# Minibinder design against Gp29

The starting design was a 71-residue minibinder with two helices, modelled against a largely helical face of Gp29, a protein from an unclassified Caudoviricetes virus. The target sequence may represent a single domain.

Target sequence: MDSFERRAYTVQDYRDEIELLENRLRCRQDTSTTAHMNINIIGNAQVTRINKYDELKDRNSLINIIDFKTLKRRKKEIENAESFLLTEKQALLDFDAETTQLEKDLDNLRNEYETYLDAVYRKESEDYFRL

Starting binder: DDEIDIAIALAKHVYKTLKIAEKLAKSGKSNPEDQIDELKFVLRNFRYAQKFNKDFSDDVKEDKAKRFFYV

Computed backbone of the complex, before any changes:
Amino acid sequence: MDSFERRAYTVQDYRDEIELLENRLRCRQDTSTTAHMNINIIGNAQVTRINKYDELKDRNSLINIIDFKTLKRRKKEIENAESFLLTEKQALLDFDAETTQLEKDLDNLRNEYETYLDAVYRKESEDYFRL
Amino acid sequence: DDEIDIAIALAKHVYKTLKIAEKLAKSGKSNPEDQIDELKFVLRNFRYAQKFNKDFSDDVKEDKAKRFFYV
Repeated sequence: MDSFERRAYTVQDYRDEIELLENRLRCRQDTSTTAHMNINIIGNAQVTRINKYDELKDRNSLINIIDFKTLKRRKKEIENAESFLLTEKQALLDFDAETTQLEKDLDNLRNEYETYLDAVYRKESEDYFRL
Repeated sequence: DDEIDIAIALAKHVYKTLKIAEKLAKSGKSNPEDQIDELKFVLRNFRYAQKFNKDFSDDVKEDKAKRFFYV
């Protein structure tokens, strides 16, 4: 909803909408933190998995210790995780950009609320002094 | 032990994801479409964490069962 649609808002309507945006931003910030942590966990474990895969591949070239199908499966797991990390890093950037826009929307709503309160105060002052 | 630390971190991720979903449900004043998009993002990350943990755990078990000594 934009400022044009808020012309009939009361004080409570503004407070409710501000609280809604504040709660949504907190949830998005928590979600972003969790997603960053998940990407870091997978990334760190991926380094370990790649190192282990390289070790097994080198051992297998000298001594046929592990079958070729197992090496192929592990390589596929590594490739799938790399694809996920690439996609999710971009998706997280996009998600955080949306959160930044919502922060701007909240700032704009707060400024609109302050302007509204000033107008209410001015009218109450005018009414008081007429009486 | 790295495997245990990873499993604990993924369990904490699942817990935080569920707490976020609870906050969204309790807000009561959310735009439903916005909430759905946030939940979809959270659930996608949760699904990948579950799959990754299973694949990683299976690989660790396989390594332990197939102890190989490189000369």

The binder's second helix made most of the contacts. Its Phe41 lay among target Thr31, Ala35, Ala91, Leu92 and Phe95, and its Tyr48 and Phe52 rested farther along the surface. Binder Asp59, Glu62 and Asp63 faced the target's Arg73 and Arg74 region, while Ile6 on the first helix met target Ile41.

Every structure and binding outcome here came from computation rather than experiment. Each candidate was built on, and compared with, the best design so far, called the template.

## Tyr70→Phe

Under the Tyr70→Phe change, interaction with the target was predicted to be essentially unaffected. Both rings lay against target Arg59 near the binder's C-terminus, so the tyrosine hydroxyl appeared to add little. Binder Phe68 gained a backbone hydrogen bond to target Lys52, but the template stayed as it was.

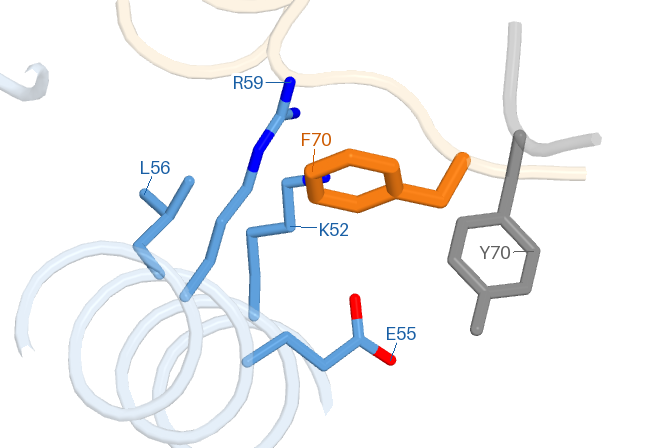
Tyr70→Phe near target Lys52, Glu55, Leu56 and Arg59, with the old binder laid onto the new pose (old side chain gray, new one orange, target residues blue). Each close-up shows one of several predicted models, with close polar atoms joined by dashes; the text goes by what most predictions agree on, which may be fewer bonds.

## Tyr48→Asn

Introducing Tyr48→Asn kept the predicted affinity about level. The small amide still touched target Phe84 from the second helix, suggesting that this contact did not require a ring. Nearby, binder Phe52 shifted its packing from target Ala45 and Arg49 to Asn80 and Phe84. Tyr48 was retained.

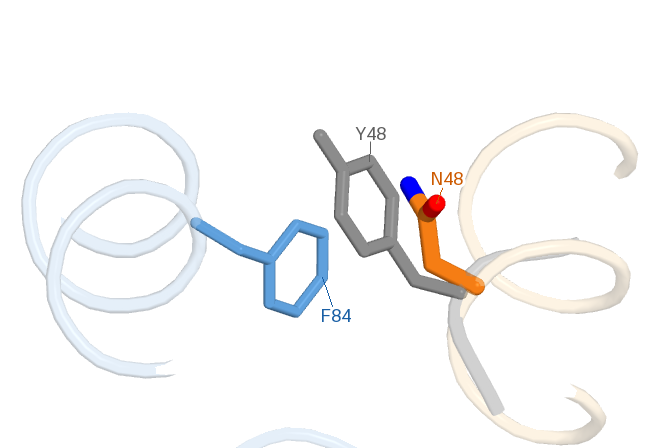
Tyr48→Asn beside target Phe84.

## Arg44→Gln/Glu62→Arg

The Arg44→Gln/Glu62→Arg candidate was predicted to bind more loosely than the template and was dropped. Binder Arg44 had formed a salt bridge with target Glu88, and binder Glu62 had paired with target Arg73 and Arg74. The candidate could not be placed reliably on the target. Losing the first pairing and putting a positive charge beside the arginines were both plausible costs, but their shares could not be separated.

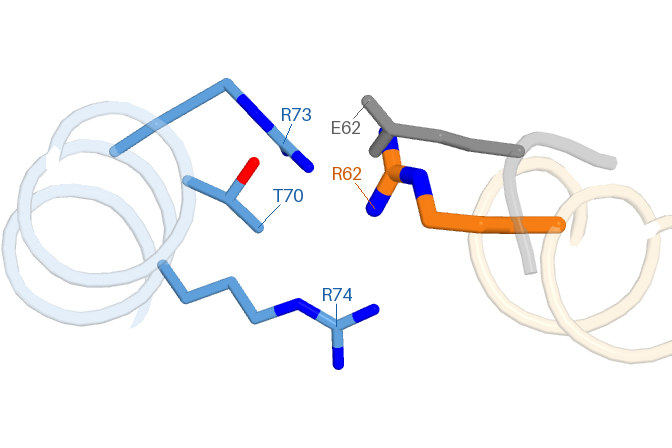
Glu62→Arg near target Thr70, Arg73 and Arg74.

## Arg44→Ile

Introduced into the binder, Arg44→Ile gave a lower predicted affinity. Again no dependable bound arrangement emerged. Isoleucine has neither the reach nor the charge to pair with target Glu88, so the loss of that salt bridge was the likely cause. The template kept Arg44.

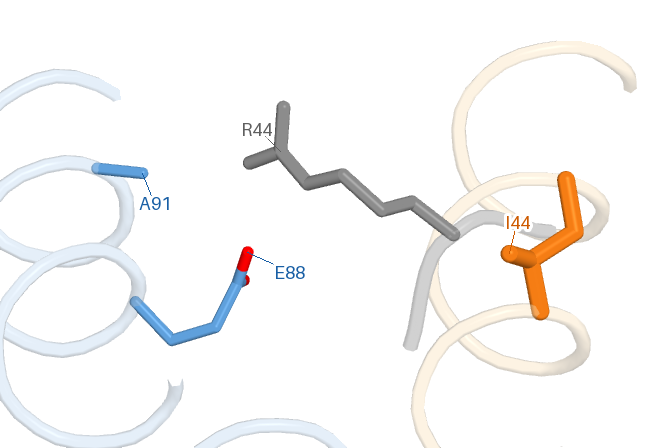
Arg44→Ile near target Glu88 and Ala91, with the candidate laid onto the earlier design's pose.

## Ala9→Pro

With Ala9→Pro, the modelled interaction was more favourable, and this candidate became the template. Alanine on the binder's first helix had only grazed target Met37, whereas the proline ring rested against it. That added nonpolar contact may have helped. Proline usually disrupts helices, though it is better tolerated near their beginnings, so the result was probably particular to this site.

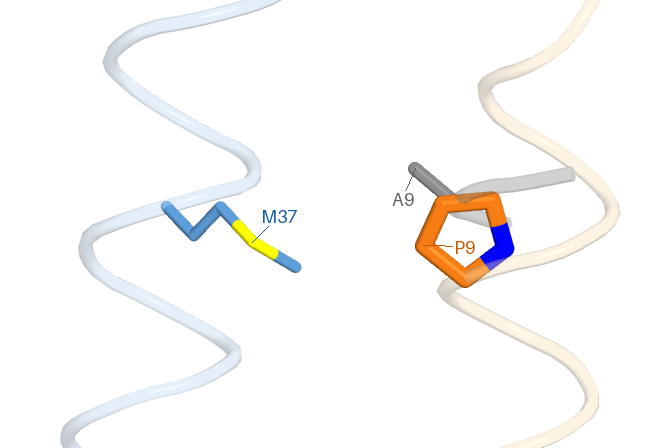
Ala9→Pro beside target Met37, with the old binder laid onto the new pose.

## Tyr48→Gln

Introducing Tyr48→Gln left the expected affinity much the same. In this template the tyrosine touched target Ile42 and Phe84, and glutamine kept only the Phe84 contact. Other contacts rearranged, including a new hydrogen bond from binder Asn45 to target Asn38, which may have offset the loss. The change was not adopted.

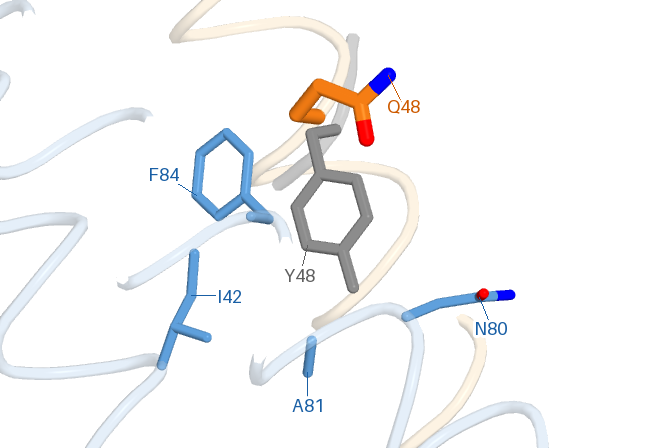
Tyr48→Gln among target Ile42, Asn80, Ala81 and Phe84.

## Glu62→Lys

The Glu62→Lys candidate was predicted to be a far looser binder than the template. The salt bridges from binder Glu62 to target Arg73 and Arg74 were no longer possible, and the model found no convincing placement. Lysine presumably turned attraction into repulsion, in keeping with the earlier candidate that carried arginine here. Glu62 stayed.

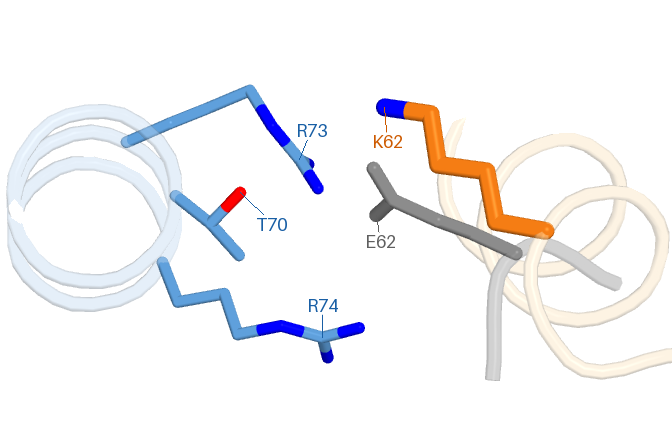
Glu62→Lys near target Thr70, Arg73 and Arg74.

## Glu38→Gln/Asn45→Gln

Introduced together, Glu38→Gln/Asn45→Gln improved the predicted affinity, and both changes entered the template. Binder Glu38 had formed salt bridges with target Arg24 and Arg28 and touched Phe95. Gln38 gave up the charge pairing but lay against target Cys27, Arg28, Thr31 and Phe95, with a hydrogen bond to Thr31. Binder Asp34 picked up a salt bridge to target Arg28.

Farther along the second helix, Asn45 had hydrogen-bonded to target Glu88. The longer Gln45 kept that bond, added one to target Asn38 and reached Ala35. Amides can both donate and accept hydrogen bonds, which seemed to suit this partly polar surface, although neither change could be credited alone.

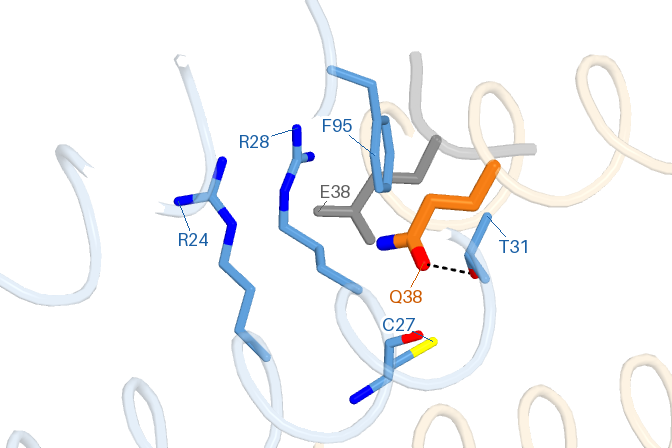
Glu38→Gln among target Arg24, Cys27, Arg28, Thr31 and Phe95.

## Phe41→Leu

Under Phe41→Leu, predicted binding was largely unaffected. The binder's phenylalanine had covered target Ala35, Ala91, Leu92 and Phe95, while leucine reached only Phe95. A smaller hydrophobic residue was evidently tolerated, though the contacts did not explain why so much lost packing cost so little. The template retained Phe41.

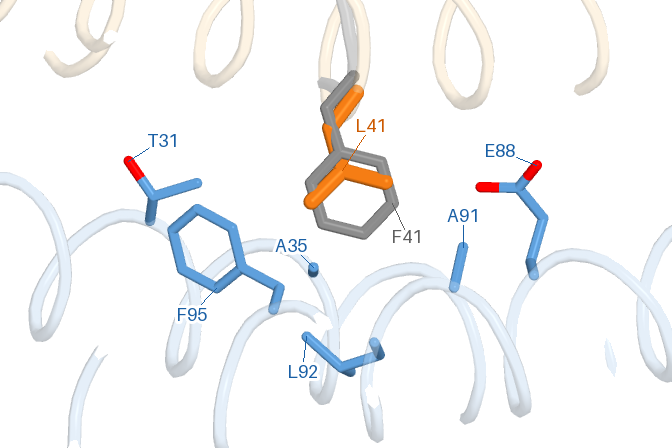
Phe41→Leu among target Thr31, Ala35, Glu88, Ala91, Leu92 and Phe95.

## Lys23→His

Introducing Lys23→His held the computed affinity near that of the template. The lysine, on the binder's first helix, had only brushed target Glu19 and Asn23. Histidine hydrogen-bonded to target Asn23, but such a bond at the rim of an interface may do little more than replace one to water. The change was not kept.

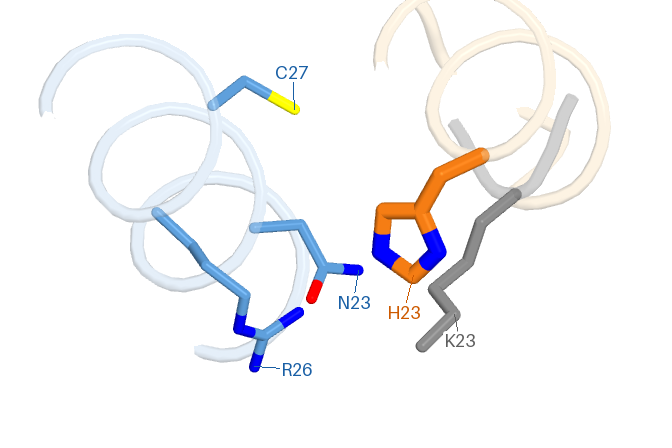
Lys23→His near target Asn23, Arg26 and Cys27, with the old binder laid onto the new pose.

## Asp59→Tyr

The Asp59→Tyr candidate came out far weaker than the template in predicted binding. Binder Asp59 had formed salt bridges with target Arg73 and Arg74, despite lying near the like-charged Glu77. Tyrosine touched target Lys52 and Arg74 and preserved a backbone hydrogen bond to Arg74, but could not replace the charge pairing. The binder also shifted, and its Ile4, Ile6 and Pro9 lost contacts with the target. Asp59 was retained.

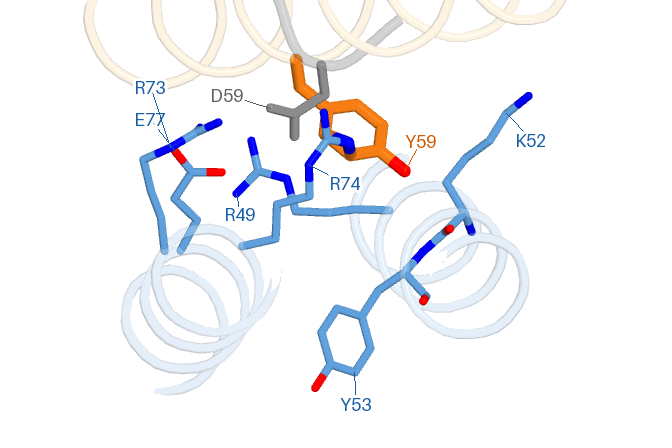
Asp59→Tyr among target Arg49, Lys52, Tyr53, Arg73, Arg74 and Glu77.

## Asp59→Ser

Introduced into the binder, Asp59→Ser sharply reduced the predicted affinity and was set aside. No reliable complex was obtained. Since a small neutral residue fared as poorly as a bulky one, the likeliest common cause was the missing negative charge opposite target Arg73 and Arg74.

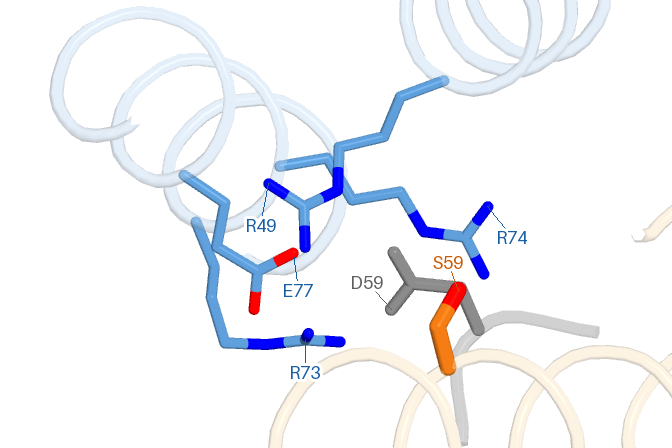
Asp59→Ser near target Arg49, Arg73, Arg74 and Glu77.

## Lys23→Asn

With Lys23→Asn, the modelled interaction was about as favourable as before. The binder's lysine had skimmed target Glu19 and Asn23, and its replacement made no consistent contact. Together with the histidine result, this suggested that the position contributed little. The template was unchanged.

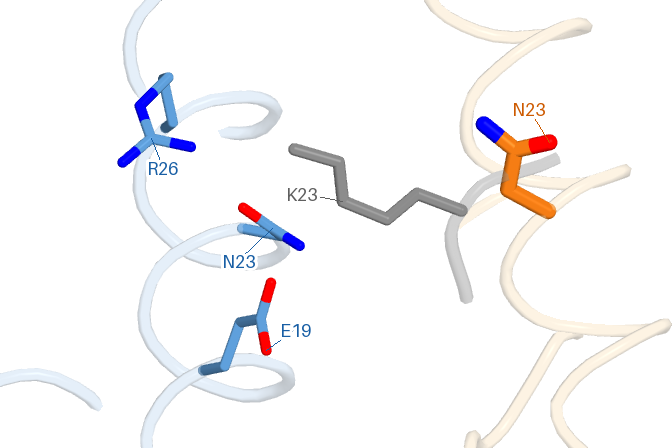
Lys23→Asn near target Glu19, Asn23 and Arg26.

## Asn31→Phe

Introducing Asn31→Phe made little difference to the predicted affinity. Asn31, in the loop between the binder's helices, had been just within reach of target Arg24, and phenylalanine found no lasting partner. Binder Lys66 lost its links to target Asp67 and Thr70 without apparent cost. The change was not carried forward.

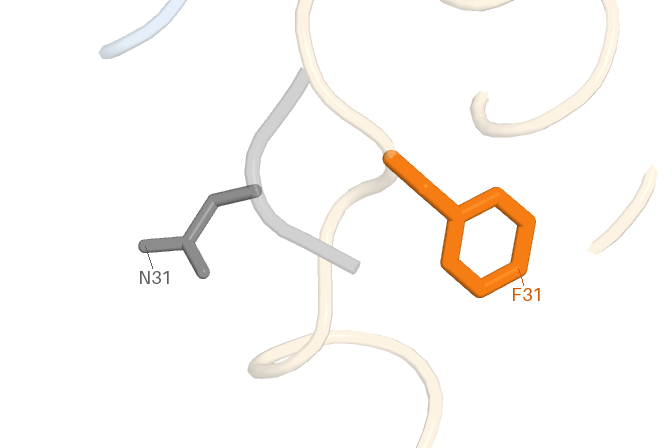
Asn31→Phe, with the old binder laid onto the new pose and no target residue close enough to draw.

## Thr17→Val/Tyr48→Asp

The Thr17→Val/Tyr48→Asp candidate was expected to bind less tightly than the template and was discarded. Thr17 on the binder's first helix had rested on target Cys27, whereas valine only grazed Thr31. Binder Tyr48 had touched target Ile42, Ala81 and Phe84 and hydrogen-bonded to the Ala81 backbone. Aspartate kept just the Phe84 contact and put a negative charge near target Glu88, while binder Gln45 lost its hold on target Asn38. Neutral amides had been tolerated at position 48 in earlier templates, making repulsion a plausible factor, but the valine could also have contributed.

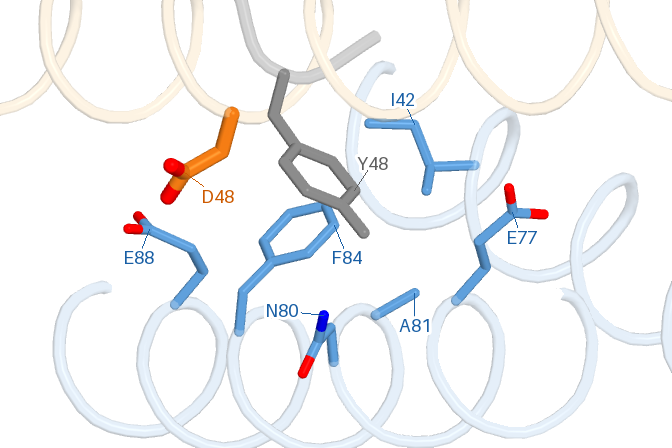
Tyr48→Asp among target Ile42, Glu77, Asn80, Ala81, Phe84 and Glu88.

## Val42→Leu

Introduced into the binder, Val42→Leu raised the predicted affinity and gave a new template. Valine on the second helix had touched target Thr34, while leucine spanned Thr31, Thr34 and Ala35. The longer side chain probably filled the space over these small residues better, and leucine also suits a helix. The first helix's contacts changed too: binder Ile6 left target Asn38 and gained Ile42 and Ala45, Ile4 reached target Thr48, and Pro9 lost its packing with target Met37.

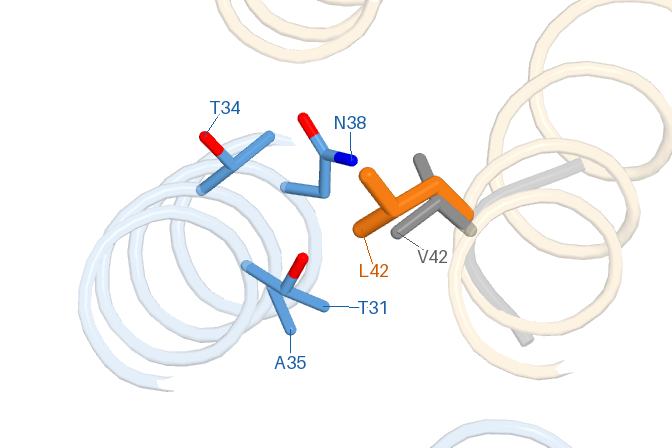
Val42→Leu beside target Thr31, Thr34, Ala35 and Asn38.

## Ile6→Arg

Under Ile6→Arg, interaction with the target was predicted to be strongly disfavoured. Binder Ile6 had sat on a nonpolar patch formed by target Ile41, Ile42 and Ala45, of which arginine reached only Ile41. The patch offered no partner for a charge, which probably compounded the lost packing. Binder Ile4 also lost contact with target Thr48. The template kept Ile6.

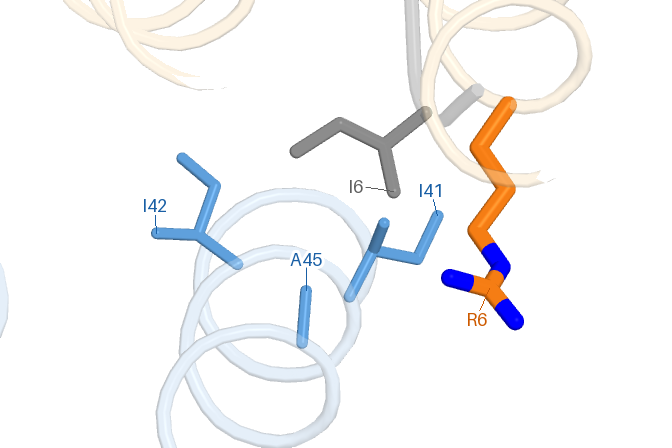
Ile6→Arg beside target Ile41, Ile42 and Ala45.

## Asp55→Glu

Introducing Asp55→Glu lowered the computed affinity, so Asp55 stayed. Both acids on the binder's second helix lay against the like-charged target Glu77. Glutamate added a salt bridge to target Arg49, while the distant binder Lys29 lost contact with target Glu19. These contacts did not clearly account for the decline.

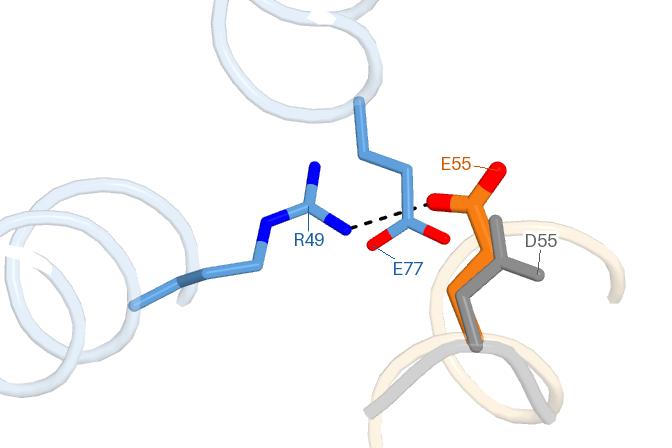
Asp55→Glu near target Arg49 and Glu77.

## The final design

The best design carried Ala9→Pro, Glu38→Gln, Val42→Leu and Asn45→Gln. It was predicted to bind far better than the starting design, and its interface was modelled with confidence.

Final binder: DDEIDIAIPLAKHVYKTLKIAEKLAKSGKSNPEDQIDQLKFLLRQFRYAQKFNKDFSDDVKEDKAKRFFYV

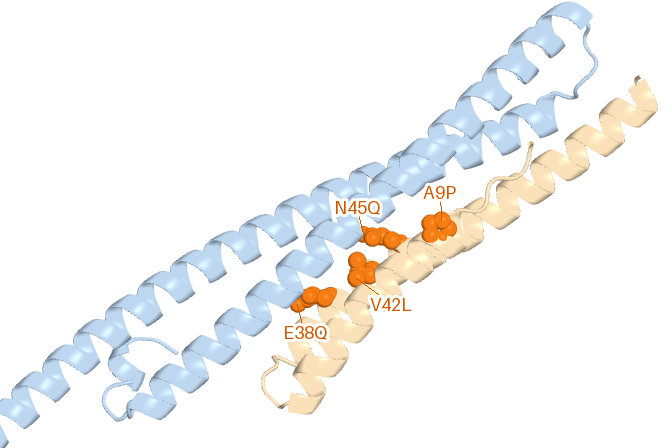
The whole final complex, with the target pale blue, the binder pale orange and the side chains that differ from the start shown as orange spheres.

## What Gp29 wants from a binder

The predictions favoured charge complementarity along the second helix: acidic residues at binder positions 59 and 62 facing target Arg73 and Arg74, and arginine at 44 facing target Glu88. They also favoured nonpolar packing, with binder Ile6 on the target's Ile41, Ile42 and Ala45 patch and Leu42 over target Thr31, Thr34 and Ala35. Glutamines at binder positions 38 and 45, supported only as a pair, supplied hydrogen bonds to target Thr31, Asn38 and Glu88. Proline was preferred to alanine at binder position 9, although its packing on target Met37 did not persist.

Other binder positions were more forgiving in the models. Position 41 accepted leucine, 48 accepted neutral amides, and the changes tried at 23, 31 and 70 made little difference.

The predictions argued against neutralising binder Asp59, reversing the charge of Glu62, replacing Arg44 with a nonpolar residue, putting arginine at position 6 or lengthening Asp55 to glutamate. An acid at binder position 48, close to target Glu88, was also suspect, though it was never tried alone.